# Nanobody variants against a Mycobacteriaceae ACT domain-containing protein

The target was an ACT domain-containing protein from Mycobacteriaceae.

Target sequence: MERCEPHALTVEFDSSDHTQTLLRFAADLHRRRITITALSFTVPATERVRIDAEFIATGRQALTAQRTLQGRIGVLRTALRVPV

Starting nanobody, numbered sequentially along the chain: DVQLVESGGGLVQAGGSLRLSCAASGFTRFELHMYWGRQAPGKGREWVSDIDLIFEGTYYASSVKGRFTISRDNAKNTLYLQMNNLKPEDTALYYCVKSGFADYGRVQVWGQGTQVTVSS

A model of the two together, with the target as the first chain:
Amino acid sequence: MERCEPHALTVEFDSSDHTQTLLRFAADLHRRRITITALSFTVPATERVRIDAEFIATGRQALTAQRTLQGRIGVLRTALRVPV
Amino acid sequence: DVQLVESGGGLVQAGGSLRLSCAASGFTRFELHMYWGRQAPGKGREWVSDIDLIFEGTYYASSVKGRFTISRDNAKNTLYLQMNNLKPEDTALYYCVKSGFADYGRVQVWGQGTQVTVSS
């Protein structure tokens, strides 16, 4: 099994309910037993919701979370990164 | 262990141009944003322009949109601000900021700033 290590996931949403988007994001990661260690929630000038999250997970968990989010209505872009 | 050094400021007449540079050294674990801010004499800090390091979107304050252009050269790890059609109200100390995730939590690193003075 892959070891747990830090990951960063950035997601941009086109959503009219900014708070519900944040709650749903956190719930998605929690259901996958992903430990969130840092989170930033912003609405930049374009009024799209942006979430930047750092979390501890295996590579498989992180990739599954990214793929699940990519398939949700309202998700515009995702980027998954690992430490260099 | 990120350091930011601004350069390119100076004295310029109204209508002129300057290009500011912000050379970054070192890394955060995950880089998120870089931006330019400014502080005019006797005023608070004002956000000027932002570049999203993930999706590469650029954003501008209304007071500078159309006149300023933010860009980054990833190979040189350097942020730029091209400032055209400068006005006396653009006179300020310009500073760059880099944000990211470090060993634990989100951090911001600040440069010391470079002075821009626009004479009429």
């Amino acid at each position: 099994m892959e070891r747990c290590e830090p990951h960063a996931l950035t997601v941009e949403f086109d959503s009219s309910d900014h708070t519900q988007t944040l709650l749903r994001f956190a719930a998605d990661l929690h259901r996958r037993r992903i430990t969130i260690t840092a989170l930033s929630f912003t609405v930049p000038a374009t009024e799209r919701v942006r979430i930047d999250a750092e979390f501890i997970a295996t590579g498989r968990q992180a990739l599954t979370a990214q793929r699940t989010l990519q398939g949700r209505i309202g998700v515009l872009r995702t980027a998954l990164r690992v430490p260099v | 262990d990120v350091q930011l050094v601004e350069s390119g400021g100076g004295l310029v007449q109204a209508g002129g141009s300057l290009r500011l540079s912000c050379a970054a050294s070192g890394f955060t674990r995950f880089e998120l944003h870089m931006y330019w801010g400014r502080q005019a004499p006797g005023k608070g800090r004002e956000w000027v322009s932002d570049i999203d390091l993930i999706f590469e979107g650029t954003y501008y304050a209304s007071s500078v949109k159309g006149r300023f252009t933010i860009s980054r050269d990833n190979a040189k790890n350097t942020l730029y601000l091209q400032m055209n059609n400068l006005k006396p109200e653009d006179t300020a100390l310009y500073y760059c900021v880099k944000s990211g995730f470090a060993d634990y939590g989100r951090v911001q690193v600040w440069g010391q700033g470079t002075q821009v003075t626009v004479s009429s």

All structures and binding effects described here were computed, and none should be taken as an experimental measurement.

## The three CDR loops

The swap F30→Y in the binder's CDR1 was predicted to weaken binding relative to the starting nanobody, which remained the reference, the best design so far and the basis for the next. F30 had nestled among target P6, H7, A8, E54 and R81 through P83. The tyrosine design could not be placed reliably, so what the added hydroxyl did was unclear.

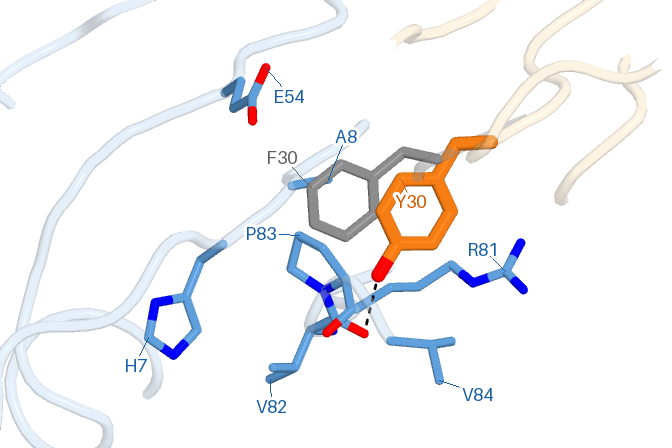
Binder F30→Y, with the old side chain in gray, the new one in orange, and target residues including H7, A8, E54 and R81 in blue. Dashes in these pictures mark polar contacts in a single prediction; only those that persist from model to model count as bonds in the text.

A102→N + G105→I, both in CDR3, came out behind in the prediction. The original residues had only grazed the target, A102 at E54 and G105 at A38. Larger side chains may have crowded the loop, but there was no dependable model of the complex, and neither swap was tested alone.

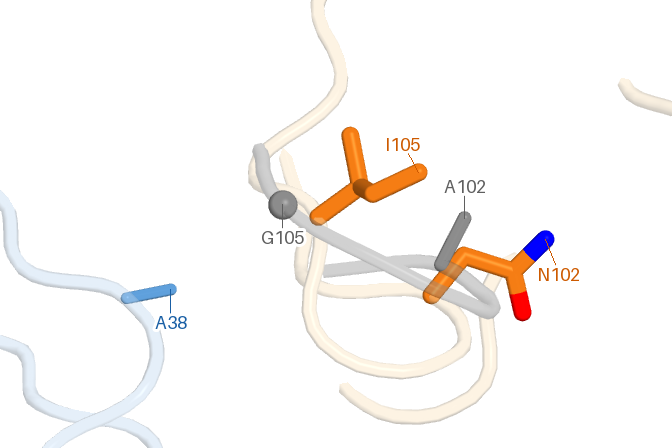
Binder A102→N + G105→I, shown with target A38.

L32→F + I54→L also fell behind the reference in the prediction. Binder L32 had rested against target D52, and binder I54 against target T10 and R81. The new binding mode was uncertain, and either the bulky ring or the shifted branch point could have spoiled the fit.

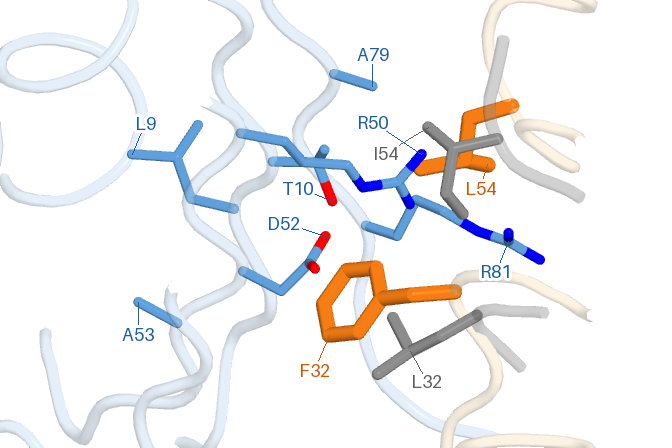
Binder L32→F + I54→L near target T10, R50, D52 and R81.

With D52→T in the binder's CDR2, predicted binding weakened. The aspartate had formed a salt bridge with target R50, which a neutral threonine could not reproduce. Losing that charge pair was the likely cost, although the design's position on the target was unresolved.

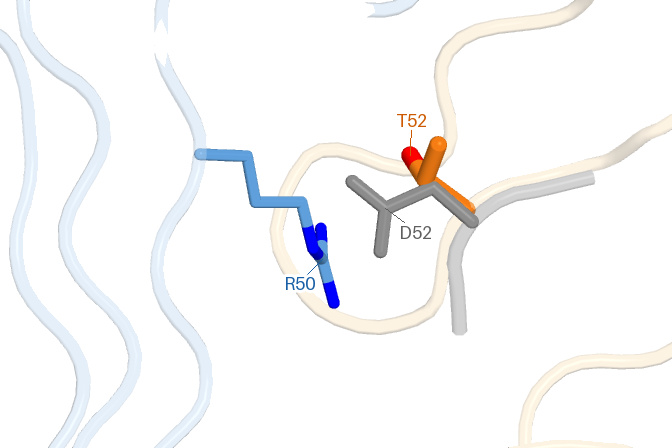
Binder D52→T beside target R50, with the variant laid onto the reference pose.

The CDR3 pair F101→N + G105→I was predicted to weaken binding. Binder F101 had lain across target strand residues A38, D52, A53 and E54, a surface that a small polar amide would probably cover poorly. No reliable pose emerged, and the isoleucine may have contributed as well.

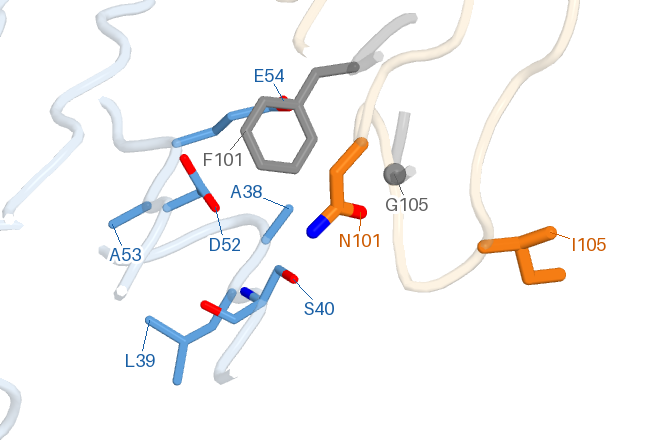
Binder F101→N + G105→I with target A38, D52, A53 and E54.

F30→M + F55→L + F101→W came out far behind in the prediction. This design replaced three broadly engaged binder phenylalanines, including F55, which had covered target T10, R77, T78 and A79. All three replacements were hydrophobic, so shape presumably mattered too, but without a trustworthy complex the loss could not be traced to any one site.

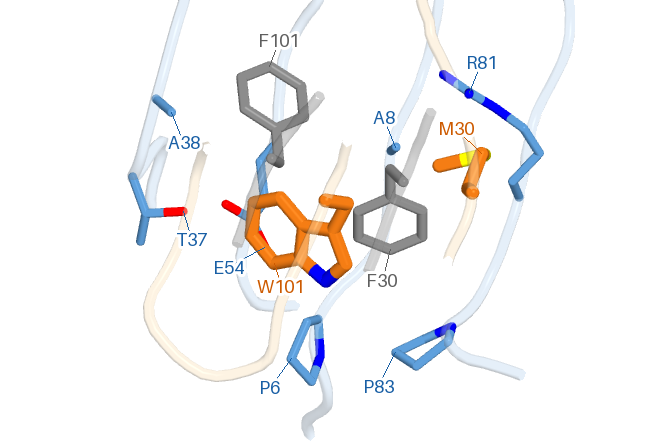
Binder F30→M + F101→W laid onto the reference pose, among target P6, A8, A38, E54 and R81.

R29→I in CDR1 lowered predicted binding. Binder R29 had paired with the carboxylate of target E54, and isoleucine offered neither its charge nor its reach. The variant could not be positioned with confidence, but the result suggested that this salt bridge was useful. The starting nanobody was still the reference.

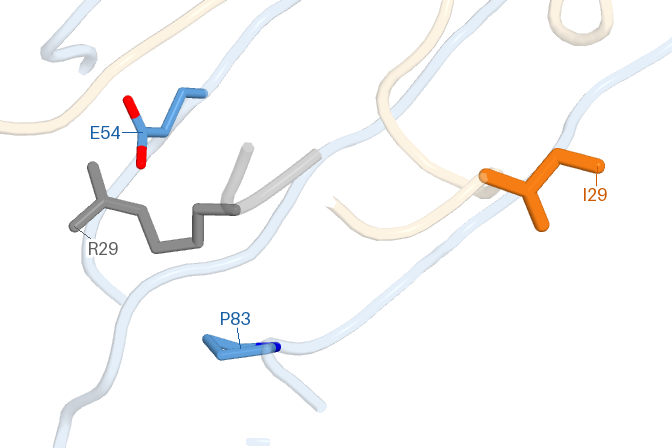
Binder R29→I laid onto the reference pose, near target E54 and P83.

## CDR2 at target T10

I54→V was predicted to strengthen binding, and this design became the reference. Shorter by one carbon, the valine kept the contact with target T10 and gave up the one with R81. Elsewhere, binder H33 eased away from target R50, and binder D52 came close to the like-charged target E12. Those changes did not readily explain the gain, though the smaller side chain may have fitted more comfortably.

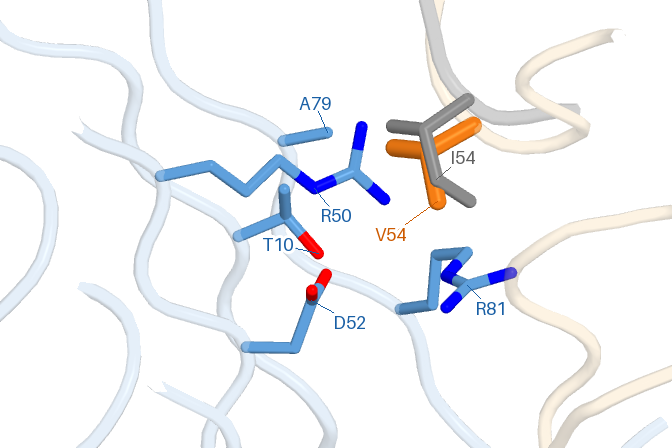
Binder I54→V with target T10, R50, D52, A79 and R81.

V54→T put the next design far behind in the prediction, so valine stayed. Threonine has nearly the same shape, but carries a hydroxyl in place of a methyl. Although the binding mode was uncertain, so close a comparison suggested that the contact with target T10 needed a nonpolar partner, perhaps because burying an unpaired hydroxyl is costly.

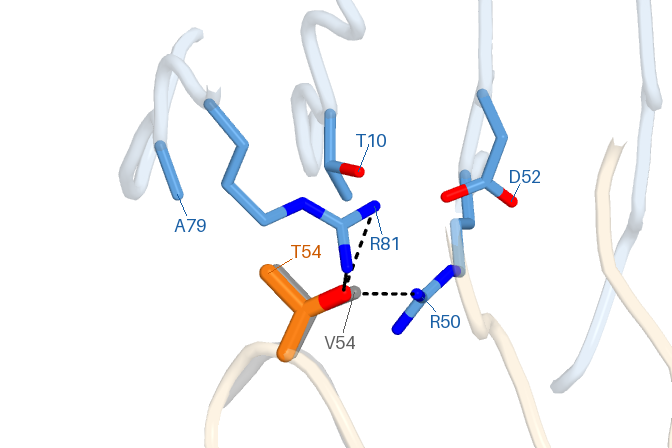
Binder V54→T with target T10, R50, D52, A79 and R81.

## The target's strands and the interface rim

H33→S + R106→Y came out ahead in the prediction, and both swaps entered the reference. Binder H33 had been only brushing target R50, and the serine made no consistent contact. Y106 lay against target S40, as the arginine had, while binder F101 gained a contact with target L39. The tyrosine ring may have helped seat CDR3 on that strand, but its effect could not be separated from the serine's.

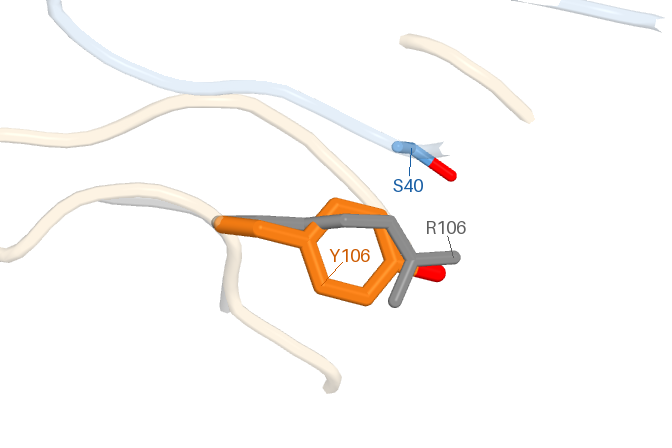
Binder R106→Y beside target S40.

E31→I + F55→R + G105→D was predicted to weaken binding greatly. In the reference, binder E31 had made a backbone hydrogen bond to target R81, F55 had covered target T10, E12 and R77 through A79, and G105 had skimmed target A38. An arginine so near target R77 could have been unfavorable, though three swaps and an unreliable pose left the cause open.

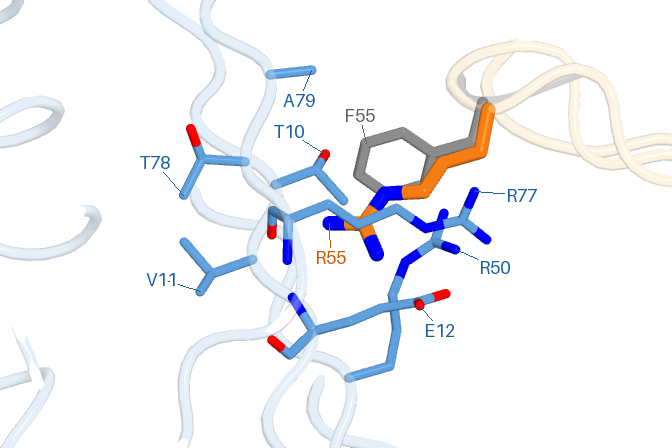
Binder F55→R laid onto the reference pose, near target T10, E12, R77, T78 and A79.

T28→F in CDR1 strengthened predicted binding and was carried into the reference. Neither the threonine nor the phenylalanine touched the target consistently, so the contacts did not account for the gain. An indirect effect on the loop's conformation was one possibility.

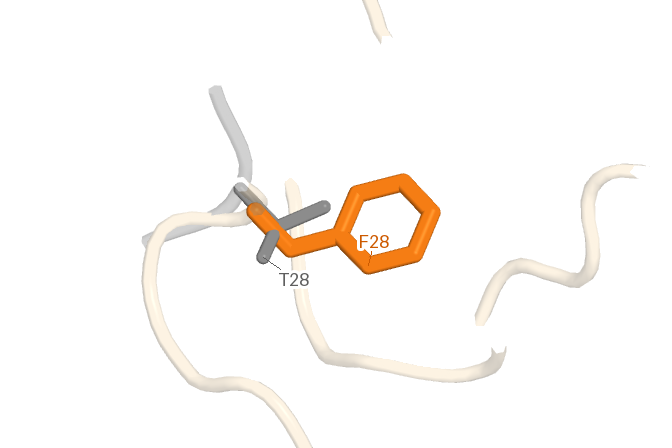
Binder T28→F, with no target residue close enough to be drawn.

The design carrying F55→D came out far behind in the prediction. Where the ring had spread over target T10, R77, T78 and A79, the aspartate made only glancing contact with T78 and A79. The binder shifted, its R29 leaving target P6 and P83 and its D52 losing the salt bridge to target R50. That pattern suggested that F55 helped hold the whole nanobody in register.

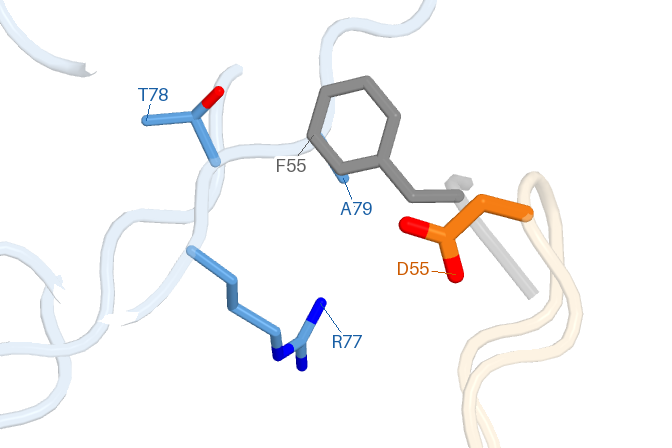
Binder F55→D near target R77, T78 and A79, with the old binder laid onto the new pose.

## CDR1 and its neighboring loops

For F30→Y + L32→G + D52→N, the prediction was much weaker binding. Glycine removed the binder side chain that had leaned on target D52, and asparagine removed the charge that had paired with target R50. Either loss could have hurt, as could the tyrosine, and no convincing complex was available to distinguish them.

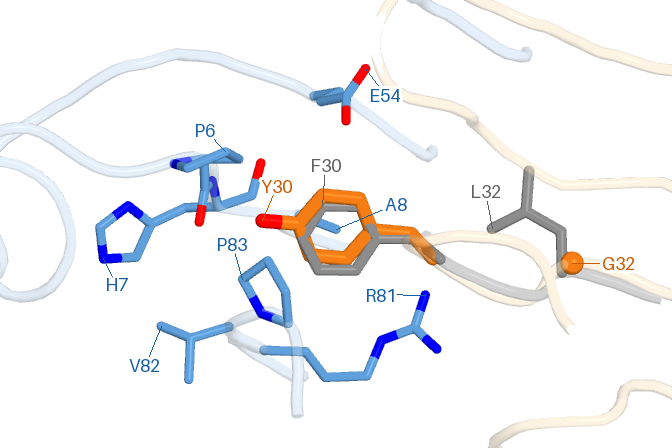
Binder F30→Y + L32→G laid onto the reference pose, with target P6, H7, A8, E54 and R81.

L32→R + F55→E + Y106→F likewise trailed far behind in the prediction. It put charges at two hydrophobic binder positions and removed the hydroxyl from the ring beside target S40. Arginine might have paired with target D52, and glutamate with target R77, but the pose was too uncertain to support either. The result was consistent with the other losses that accompanied replacing F55.

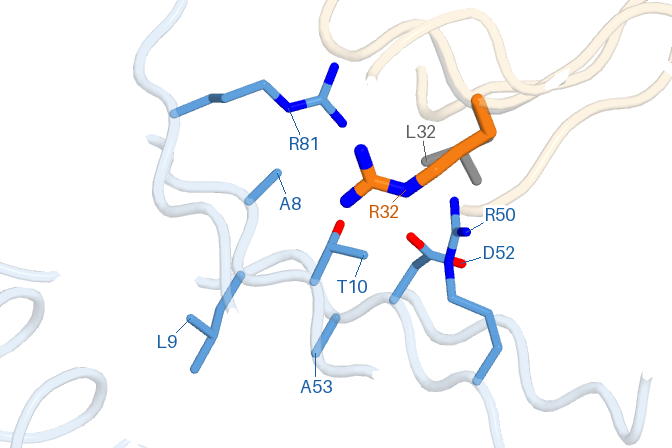
Binder L32→R laid onto the reference pose, near target A8, T10, R50, D52 and R81.

F30→Y + L32→V + G105→A came out ahead in the prediction and became the reference. Binder Y30 hydrogen-bonded to the backbone of target P6 and stayed against P6, H7, A8, R81 and V82, while letting go of E54 and P83. V32 kept the contact with target D52, and A105 lightly touched target A38 and E54.

Around them, binder F55 gained target E12 and binder Y104 gained target T37, whereas binder R29 lost target P83 and binder F101 lost target L39. Binder D52 again sat near the negative charge of target E12. Since F30→Y alone had been unfavorable in the starting nanobody, its effect may have depended on context. The smaller V32 perhaps let the ring settle differently, but no single swap could be credited.

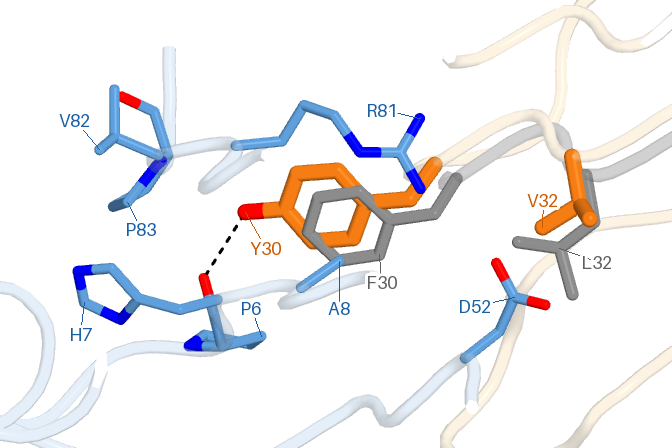
Binder F30→Y + L32→V with target P6, H7, A8, D52 and R81.

## The whole interface

The best design overall carried T28→F + F30→Y + L32→V + H33→S + I54→V + G105→A + R106→Y. It came out far ahead of the starting nanobody in the prediction, with a confidently modelled interface.

Its sequence: DVQLVESGGGLVQAGGSLRLSCAASGFFRYEVSMYWGRQAPGKGREWVSDIDLVFEGTYYASSVKGRFTISRDNAKNTLYLQMNNLKPEDTALYYCVKSGFADYAYVQVWGQGTQVTVSS

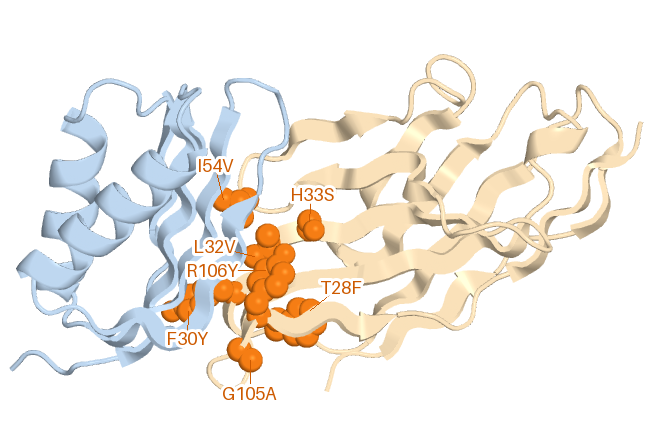
The whole final complex, with the target in pale blue, the binder in pale orange and the side chains that differ from the start as orange spheres.

The predictions favored a binder built around three aromatic side chains: position 30 against target P6 through A8, R81 and V82; F55 over target T10 and R77 through A79; and F101 across target A38 and D52 through E54. The evidence was most direct for F55, since F101 was only ever replaced alongside other swaps. Position 30 took phenylalanine or, in the company of V32 and A105, tyrosine. Two salt bridges were also worth keeping, binder R29 to target E54 and binder D52 to target R50, and the best design retained the backbone hydrogen bond from binder E31 to target R81.

Between these anchors, the predictions favored compact nonpolar residues, most clearly valine at binder position 54 against target T10. V32 and A105 were supported only as part of a combination, as were S33 and Y106, while F28 helped without a steady contact. Designs fared worse when they neutralized either salt bridge, made binder position 54 polar, put a charge at 55, or included large or charged side chains at 105. At binder position 32, every design with glycine, phenylalanine or arginine fell behind, always alongside other swaps, leaving a modest aliphatic side chain as the best-supported choice.